The target is a response regulator receiver domain-containing protein from Flavobacteriaceae.

Target sequence: MLKSICIVDDSSIFLFTAEKMISFLNLAEEVITFKNGEEALTYFKNLKNNEQQFPDLTLLDINMPKMNGWEFLEALKELSIKALNIYIVSSSVDPTDIEKSNMYDVLNGYLYKPLSPEILREVIENCN

Starting nanobody, numbered sequentially along the chain: QVQLVESGGGLVQSGDSLRLSCTASGRTSLIIFMGWYRQAPGKRRELVADILVNGEIFYADSVKGRFTISRDNTKDTVYLQMNSLKPEDTAVYYCNAFLHLVKNKYWGKGTQVTVSS

Predicted complex (target, then binder):
Amino acid sequence: MLKSICIVDDSSIFLFTAEKMISFLNLAEEVITFKNGEEALTYFKNLKNNEQQFPDLTLLDINMPKMNGWEFLEALKELSIKALNIYIVSSSVDPTDIEKSNMYDVLNGYLYKPLSPEILREVIENCN
Amino acid sequence: QVQLVESGGGLVQSGDSLRLSCTASGRTSLIIFMGWYRQAPGKRRELVADILVNGEIFYADSVKGRFTISRDNTKDTVYLQMNSLKPEDTAVYYCNAFLHLVKNKYWGKGTQVTVSS
């Protein structure tokens, strides 16, 4: 069981579904959600500035208002925030997005929506 | 985490057909999509076709209407039916797969397709 999972996605349906699945499977003690990259980045900056623990796992959508997933990853890189488990979660598999994901060392991998219980367990196991 | 084995390449004449196949083994339950790239001498590897586990298909413009990608019921084997072949289709054809949990594609060793005029 992880201590915390962060979900950054502008879809209320995805956030609700993912939160319920995590609770049903007992995968984390806390689920923290954001509807855009800007709010998520503010949270991560506050954790860094206060020397607090980052989420054990972050599920990151690409297409979001205000700050998209790529802009969020770039901001983390510029702030030297490291030692994270971040996965992109997308409903599409654009080849250019796959190639772009390789530019970010902080990014651990890619997940395709919808997330099954089996895939979610696999990603949690990779956080160890 | 998967291995990909291609077959079906060969030498044919312009206007002929060929069918390529690719079988995946290993952690195939993580596959998001499989497909085909090709690389002609002196050129970059380019996308030909992809098929997602949900059945969605993408074709490069250069092969639309001539090539058909399909998958059998096991989801571990994909096929590329290549009709109306042109000398410009001459290339090494690579099977590829993309999986959950990774950032990089998996690649087969490739199979040569040669189309003479």
């Amino acid at each position: 069981m992880l201590k915390s999972i962060c979900i950054v996605d502008d879809s209320s349906i995805f956030l609700f579904t993912a939160e319920k699945m995590i609770s049903f499977l007992n995968l984390a003690e806390e689920v923290i959600t954001f509807k855009n990259g800007e709010e998520a980045l503010t949270y991560f900056k506050n954790l860094k500035n206060n020397e607090q623990q980052f989420p054990d796992l972050t599920l990151l959508d690409i297409n979001m208002p205000k700050m998209n997933g790529w802009e969020f990853l770039e901001a983390l890189k510029e702030l030297s925030i490291k030692a994270l488990n971040i996965y992109i979660v997308s409903s599409s598999v654009d080849p250019t997005d796959i190639e772009k994901s390789n530019m970010y060392d902080v990014l651990n991998g890619y997940l395709y929506k919808p997330l099954s219980p089996e895939i979610l367990r696999e990603v949690i196991e990779n956080c160890n | 985490q998967v291995q990909l084995v291609e077959s079906g390449g060969g030498l044919v004449q312009s206007g002929d057909s060929l069918r390529l196949s690719c079988t995946a083994s290993g952690r195939t339950s993580l596959i998001i999509f499989m497909g085909w790239y090709r690389q002609a001498p002196g050129k970059r590897r380019e996308l030909v076709a992809d098929i997602l586990v949900n059945g969605e298909i993408f074709y490069a413009d250069s092969v639309k209407g001539r090539f058909t990608i399909s998958r059998d019921n096991t989801k571990d084997t994909v096929y590329l039916q290549m009709n109306s072949l042109k000398p410009e289709d001459t290339a090494v054809y690579y099977c590829n797969a993309f999986l959950h949990l990774v950032k990089n594609k998996y690649w087969g060793k490739g199979t040569q397709v040669t189309v003479s005029s």

All structures and changes in binding described here were computed, and none was checked by experiment.

The first mutant combined H100Q, L101F and V102R in CDR3 and was predicted to bind far better. Phe101 kept leucine's contacts with the target's Leu111, Glu122 and Val123, giving up Tyr87 but reaching Ile119. Its larger ring plausibly filled this mostly hydrophobic patch between strand and helix more fully, though the swaps were not tested separately. Gln100 lost histidine's packing on Leu111 and Ile119 but retained the hydrogen bond to the target's Tyr112 backbone. Binder positions 101 and 102 still made backbone hydrogen bonds with the target's Tyr110. This mutant became the template, the design on which subsequent swaps were made.

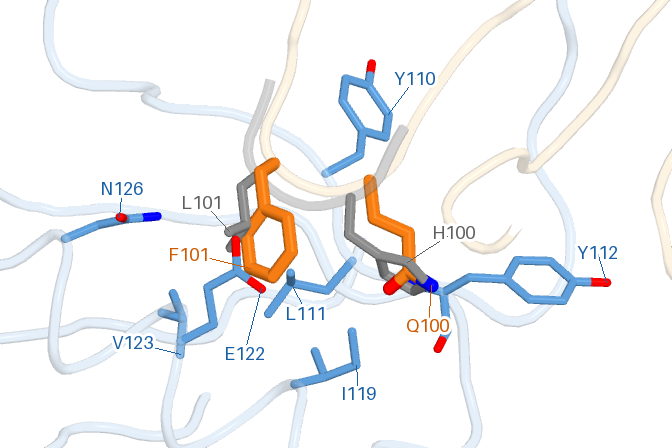
L101F and H100Q near target Leu111, Tyr112 and Ile119, with old side chains gray, new ones orange and target residues blue. Here and below, any dashes link polar atoms that lie close in one sampled model; a bond that most other predictions lack is treated as absent in the text.

With F33Y in CDR1, L52A in CDR2 and F98M in CDR3, the modelled interaction got much weaker. Tyr33 touched the target's Pro95 and Ile98 as phenylalanine had, and Ala52 traded Ser92 for Val93. Met98, however, kept only Ile98, losing Val93 and Tyr110. The binder's Asn54 and Glu56 also lost hydrogen bonds, and a new salt bridge from its Lys105 to the target's Glu99 evidently did not compensate.

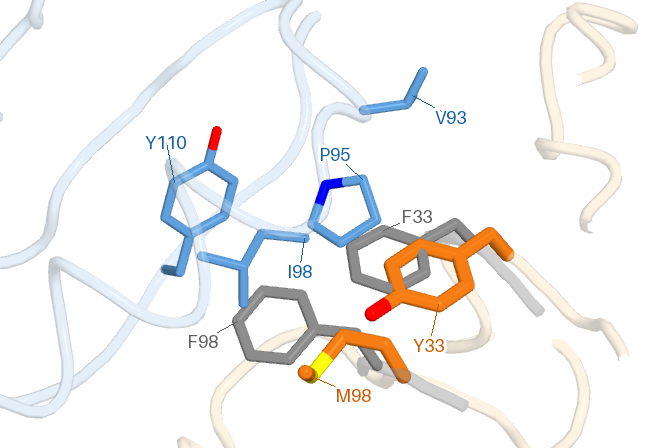
F33Y and F98M beside target Val93, Pro95, Ile98 and Tyr110.

R27S, F58L and F101K together were predicted to be strongly deleterious. The mutant could not be placed reliably on the target, so only the old contacts offered clues. Arg27 in CDR1 had formed a salt bridge with the target's Glu122, which serine could not reproduce, and Phe58 in CDR2 had rested on Asp94 and Pro95. Lys101 would have brought a charge to the hydrophobic patch around Leu111.

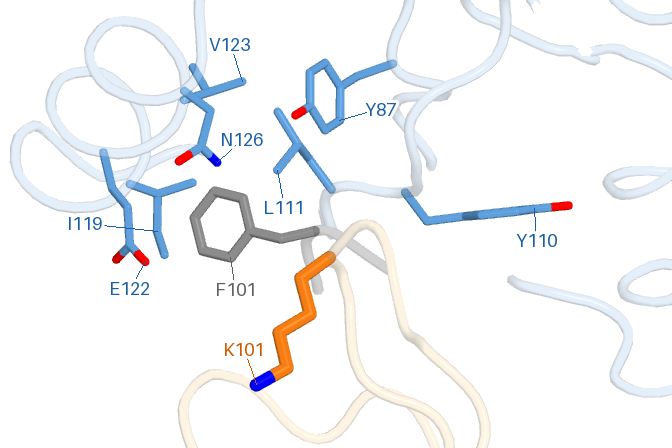
F101K laid onto the template's pose, near target Leu111, Ile119, Glu122 and Val123.

The CDR2 pair V53H and N54D was predicted to destabilize the complex greatly. Both original residues had leaned on the target's Tyr112, with Asn54 also hydrogen-bonding to it. No dependable model emerged, but histidine is bulkier and more polar than valine, and aspartate lacks asparagine's donor group. Either difference might have mattered.

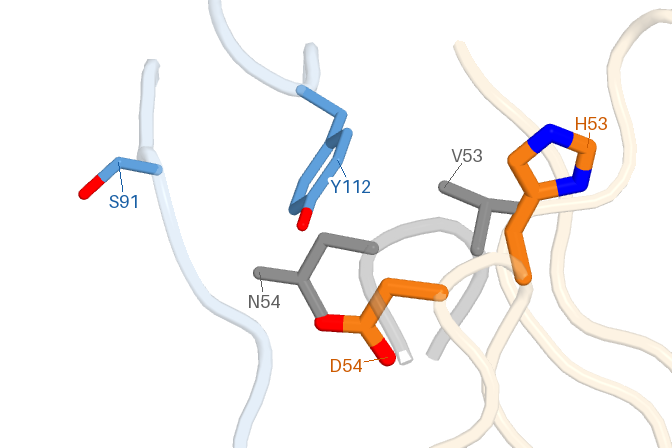
N54D and V53H beside target Ser91 and Tyr112.

A mutant carrying L52N, F98I and R102V was predicted to bind far worse, and its position on the target was uncertain. Leu52 had touched the target's Ser92, while Phe98 had covered Val93, Ile98 and Tyr110. Polar asparagine and beta-branched isoleucine may have fitted those surfaces poorly. Arg102 had bonded through its backbone, as valine did in the starting design, so its contacts did not explain the loss.

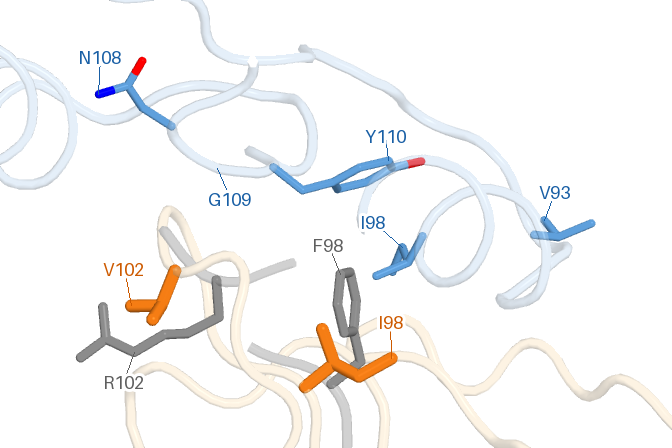
F98I and R102V with target Val93, Ile98 and Tyr110.

Combining F33Y, N54I and K103Q was predicted to be very harmful and left the binding geometry unresolved. Lys103 in CDR3 had lain against the target's Ser101, Leu107 and Tyr110 and hydrogen-bonded to the backbone of Tyr104 and Leu107. Shorter, uncharged glutamine probably suited those loop carbonyls less well. Ile54 could not replace asparagine's hydrogen bond to Tyr112, and Tyr33 added a hydroxyl near the target's nonpolar Pro95 and Ile98.

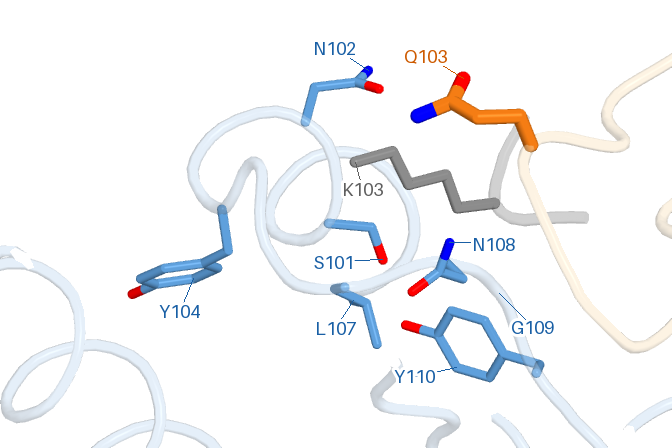
K103Q laid onto the template's pose, near target Ser101, Tyr104, Leu107 and Tyr110.

F33W, V53M and R102Y made the modelled interaction far weaker, with no trustworthy arrangement of the two proteins. Phe33 had sat on the target's Pro95 and Ile98, Val53 on Tyr112, and Arg102 along the Tyr110 backbone. Crowding by the larger tryptophan or methionine was one possible cause.

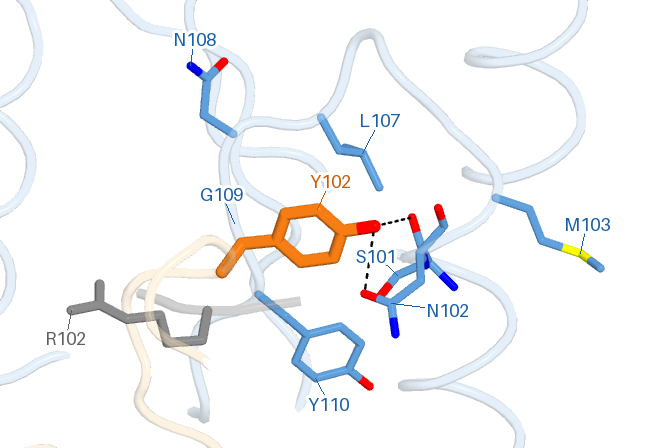
R102Y near target Asn108, Gly109 and Tyr110.

For L30F, E56R and F98Y, the prediction was much worse binding, again without a reliable complex. Leu30 in CDR1 had only grazed the target's Ile119. Arg56 reversed the charge of a CDR2 residue that had hydrogen-bonded to Ser92, and Tyr98 would have had to accommodate a hydroxyl among the target's Val93, Ile98 and Tyr110.

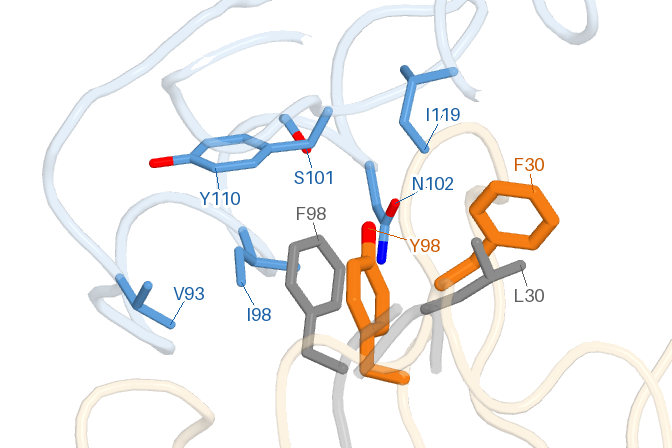
F98Y and L30F with target Val93, Ile98, Tyr110 and Ile119.

The next mutant, L52M with F58Y and F98L, was predicted to bind better. Where leucine had touched only the target's Ser92, the longer, flexible Met52 also reached Val93 and Tyr112, a plausible source of the gain. Leu98 held Ile98 and Tyr110 but released Val93, while Tyr58 had no consistent contact in place of phenylalanine's with Asp94 and Pro95. The binder's Ile32 additionally reached Tyr110. All three swaps entered the template.

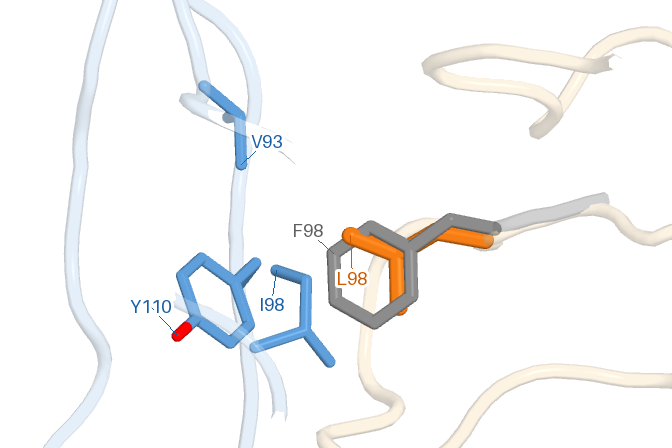
F98L beside target Val93, Ile98 and Tyr110.

M52L and Q100H, both returns to starting residues, were predicted to be highly deleterious. Met52 had spanned the target's Ser92, Val93 and Tyr112, and Gln100 had packed against Leu111 and Tyr112 while bonding to the latter's backbone. The mutant gave no convincing model. Since both restored residues had made contacts in the starting design, their fit may have depended on their neighbours.

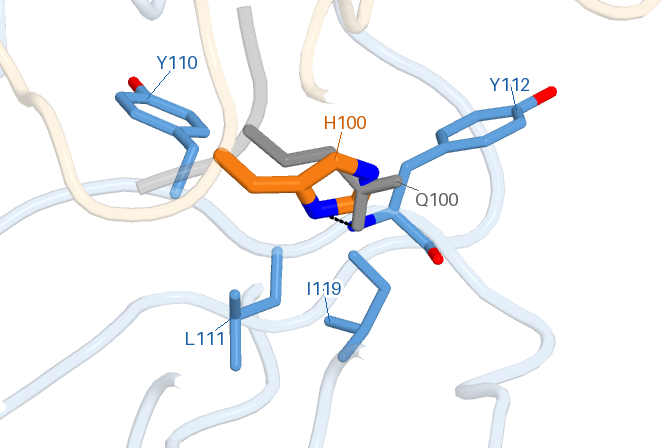
Q100H near target Leu111, Tyr112 and Ile119.

I32L, D50Y and F101L were jointly predicted to destabilize the complex. Leu32 in CDR1 retained the target's Tyr112 but lost isoleucine's contacts with Val93 and Tyr110, suggesting that the position of the side-chain branch mattered. Leu101 fell short of Ile119, and Tyr50 in CDR2 simply touched Pro95, as aspartate had.

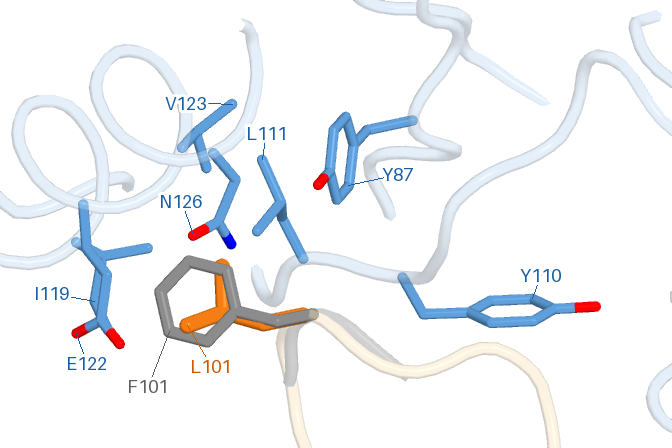
F101L with target Leu111, Ile119, Glu122 and Val123.

When F101L was paired with N54F, the modelled interaction got much weaker. Phe54 packed on the target's Tyr112 but could not make asparagine's hydrogen bonds to that residue and the Ser91 backbone. Leu101 lost both Ile119 and Val123. The backbone bond to Tyr110 survived, so lost polar contacts in CDR2 and thinner packing in CDR3 were the likelier causes.

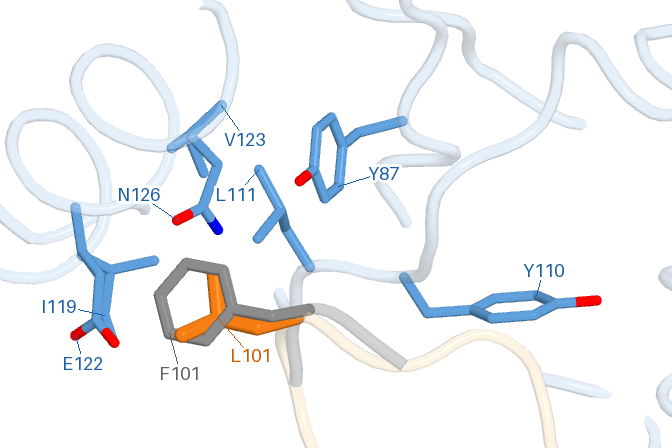
F101L among target Tyr110, Leu111, Ile119 and Val123.

D50N in CDR2 and K105L in CDR3 were predicted to stabilize the complex. Their partners stayed the same, the target's Pro95 and Ile98 respectively, but each swap removed a charge beside a nonpolar residue, which may have lowered the cost of shedding water. The binder's Phe33 gained Val93 and its framework Leu47 gained Pro95, although its Asn54 lost the Tyr112 hydrogen bond and its Leu98 lost the target's Ile98. The template took on both swaps.

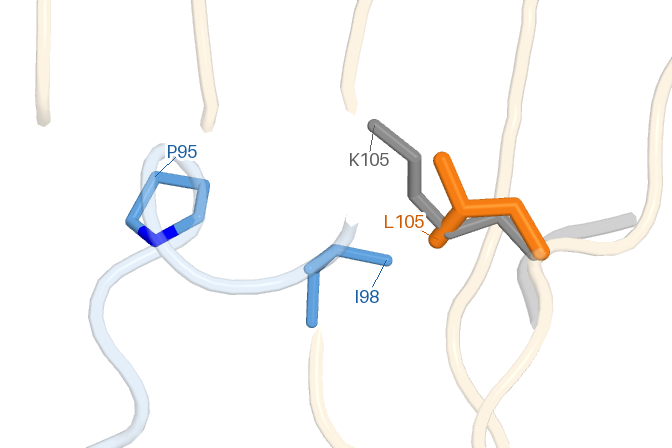
K105L beside target Pro95 and Ile98.

E56P with F101G was predicted to bind far worse. Pro56 gave up glutamate's hydrogen bond to the target's Ser92. Gly101 kept the backbone bond to Tyr110 but, having no side chain, lost all packing on Leu111, Ile119, Glu122 and Val123. A restored bond from the binder's Asn54 to Tyr112 came at the expense of its bond to Ser91.

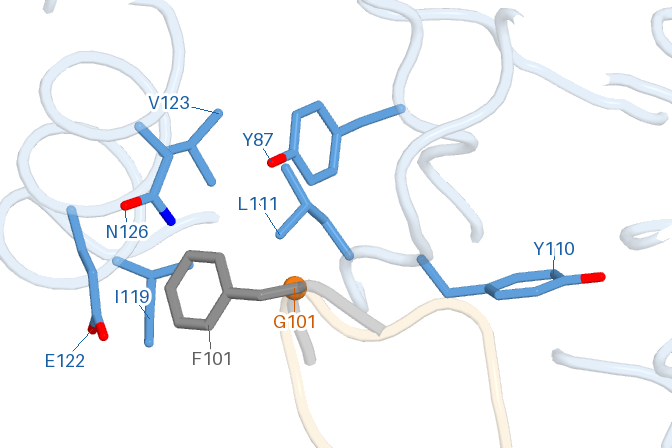
F101G near target Leu111, Ile119, Glu122 and Val123.

The combination of F33W, N54G and F101Y was predicted to be very harmful. Trp33 kept the target's Pro95 but lost Val93 and Ile98 despite its greater size, and Gly54 forfeited the Ser91 backbone hydrogen bond. Tyr101 preserved all of phenylalanine's contacts, pointing toward the other two swaps, though its hydroxyl could also have carried a cost.

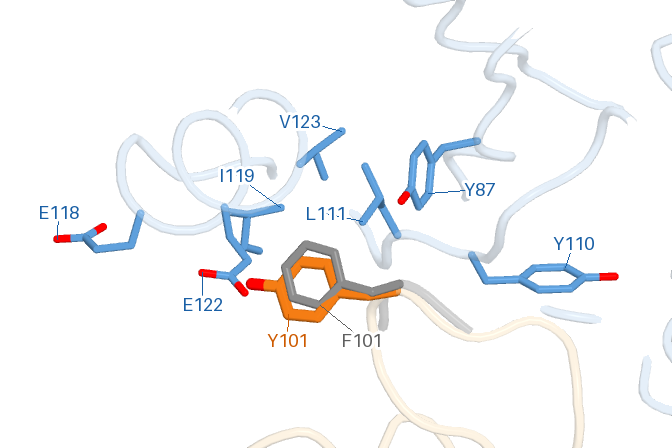
F101Y with target Leu111, Ile119, Glu122 and Val123.

M52L, R102V and N104P produced a much weaker modelled interaction and no credible placement on the target. Leucine may have lacked methionine's reach across the target's Ser92, Val93 and Tyr112. Arg102 had bonded to Tyr110 through its backbone and Asn104 had only brushed the target's Asn102, but proline could have distorted CDR3.

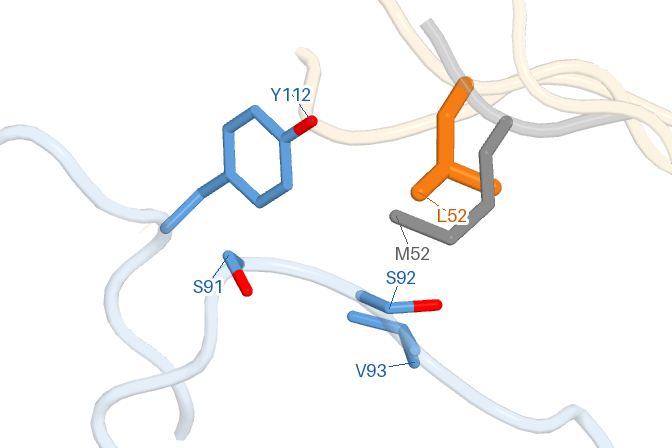
M52L near target Ser92, Val93 and Tyr112.

The best design overall was the template carrying D50N, L52M, F58Y, F98L, H100Q, L101F, V102R and K105L. It was predicted to bind far better than the starting nanobody, with a confidently modelled interface.

Final sequence: QVQLVESGGGLVQSGDSLRLSCTASGRTSLIIFMGWYRQAPGKRRELVANIMVNGEIYYADSVKGRFTISRDNTKDTVYLQMNSLKPEDTAVYYCNALLQFRKNLYWGKGTQVTVSS

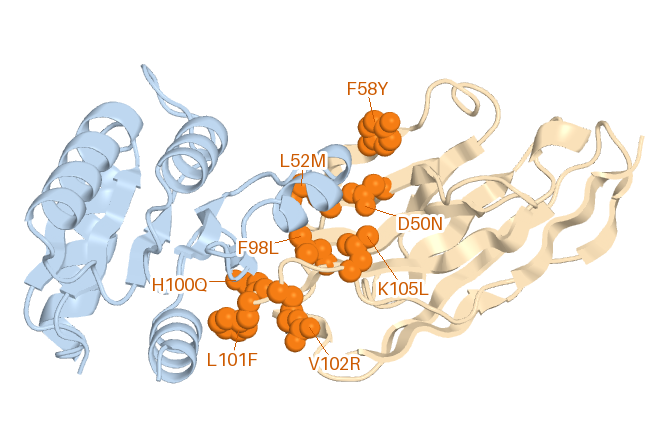
The whole final complex, with the target pale blue, the binder pale orange and side chains that differ from the start as orange spheres.

Because swaps always came in groups, preferences at single positions remained inferences. The predictions favored a CDR3 that bonded through the backbone at 101 and 102 to the target's Tyr110, with phenylalanine at 101 covering Leu111, Ile119 and Val123. Beside it, they favored Gln100 bonding to the target's Tyr112 backbone and Lys103 reaching the backbone of Tyr104 and Leu107.

Across the target's Val93, Pro95, Ile98, Tyr110 and Tyr112, they favored well-fitted nonpolar binder residues: Ile32, Phe33, Met52, Val53, Leu98 and Leu105, with neutral Asn50 alongside. The best design also kept polar partners, Asn54 for the target's Ser91, Glu56 for Ser92 and Arg27 for Glu122. The predictions disfavored combinations that shrank or charged binder position 101, enlarged 33, shortened 52 or replaced the hydrogen-bonding residues at 54, 56 and 103.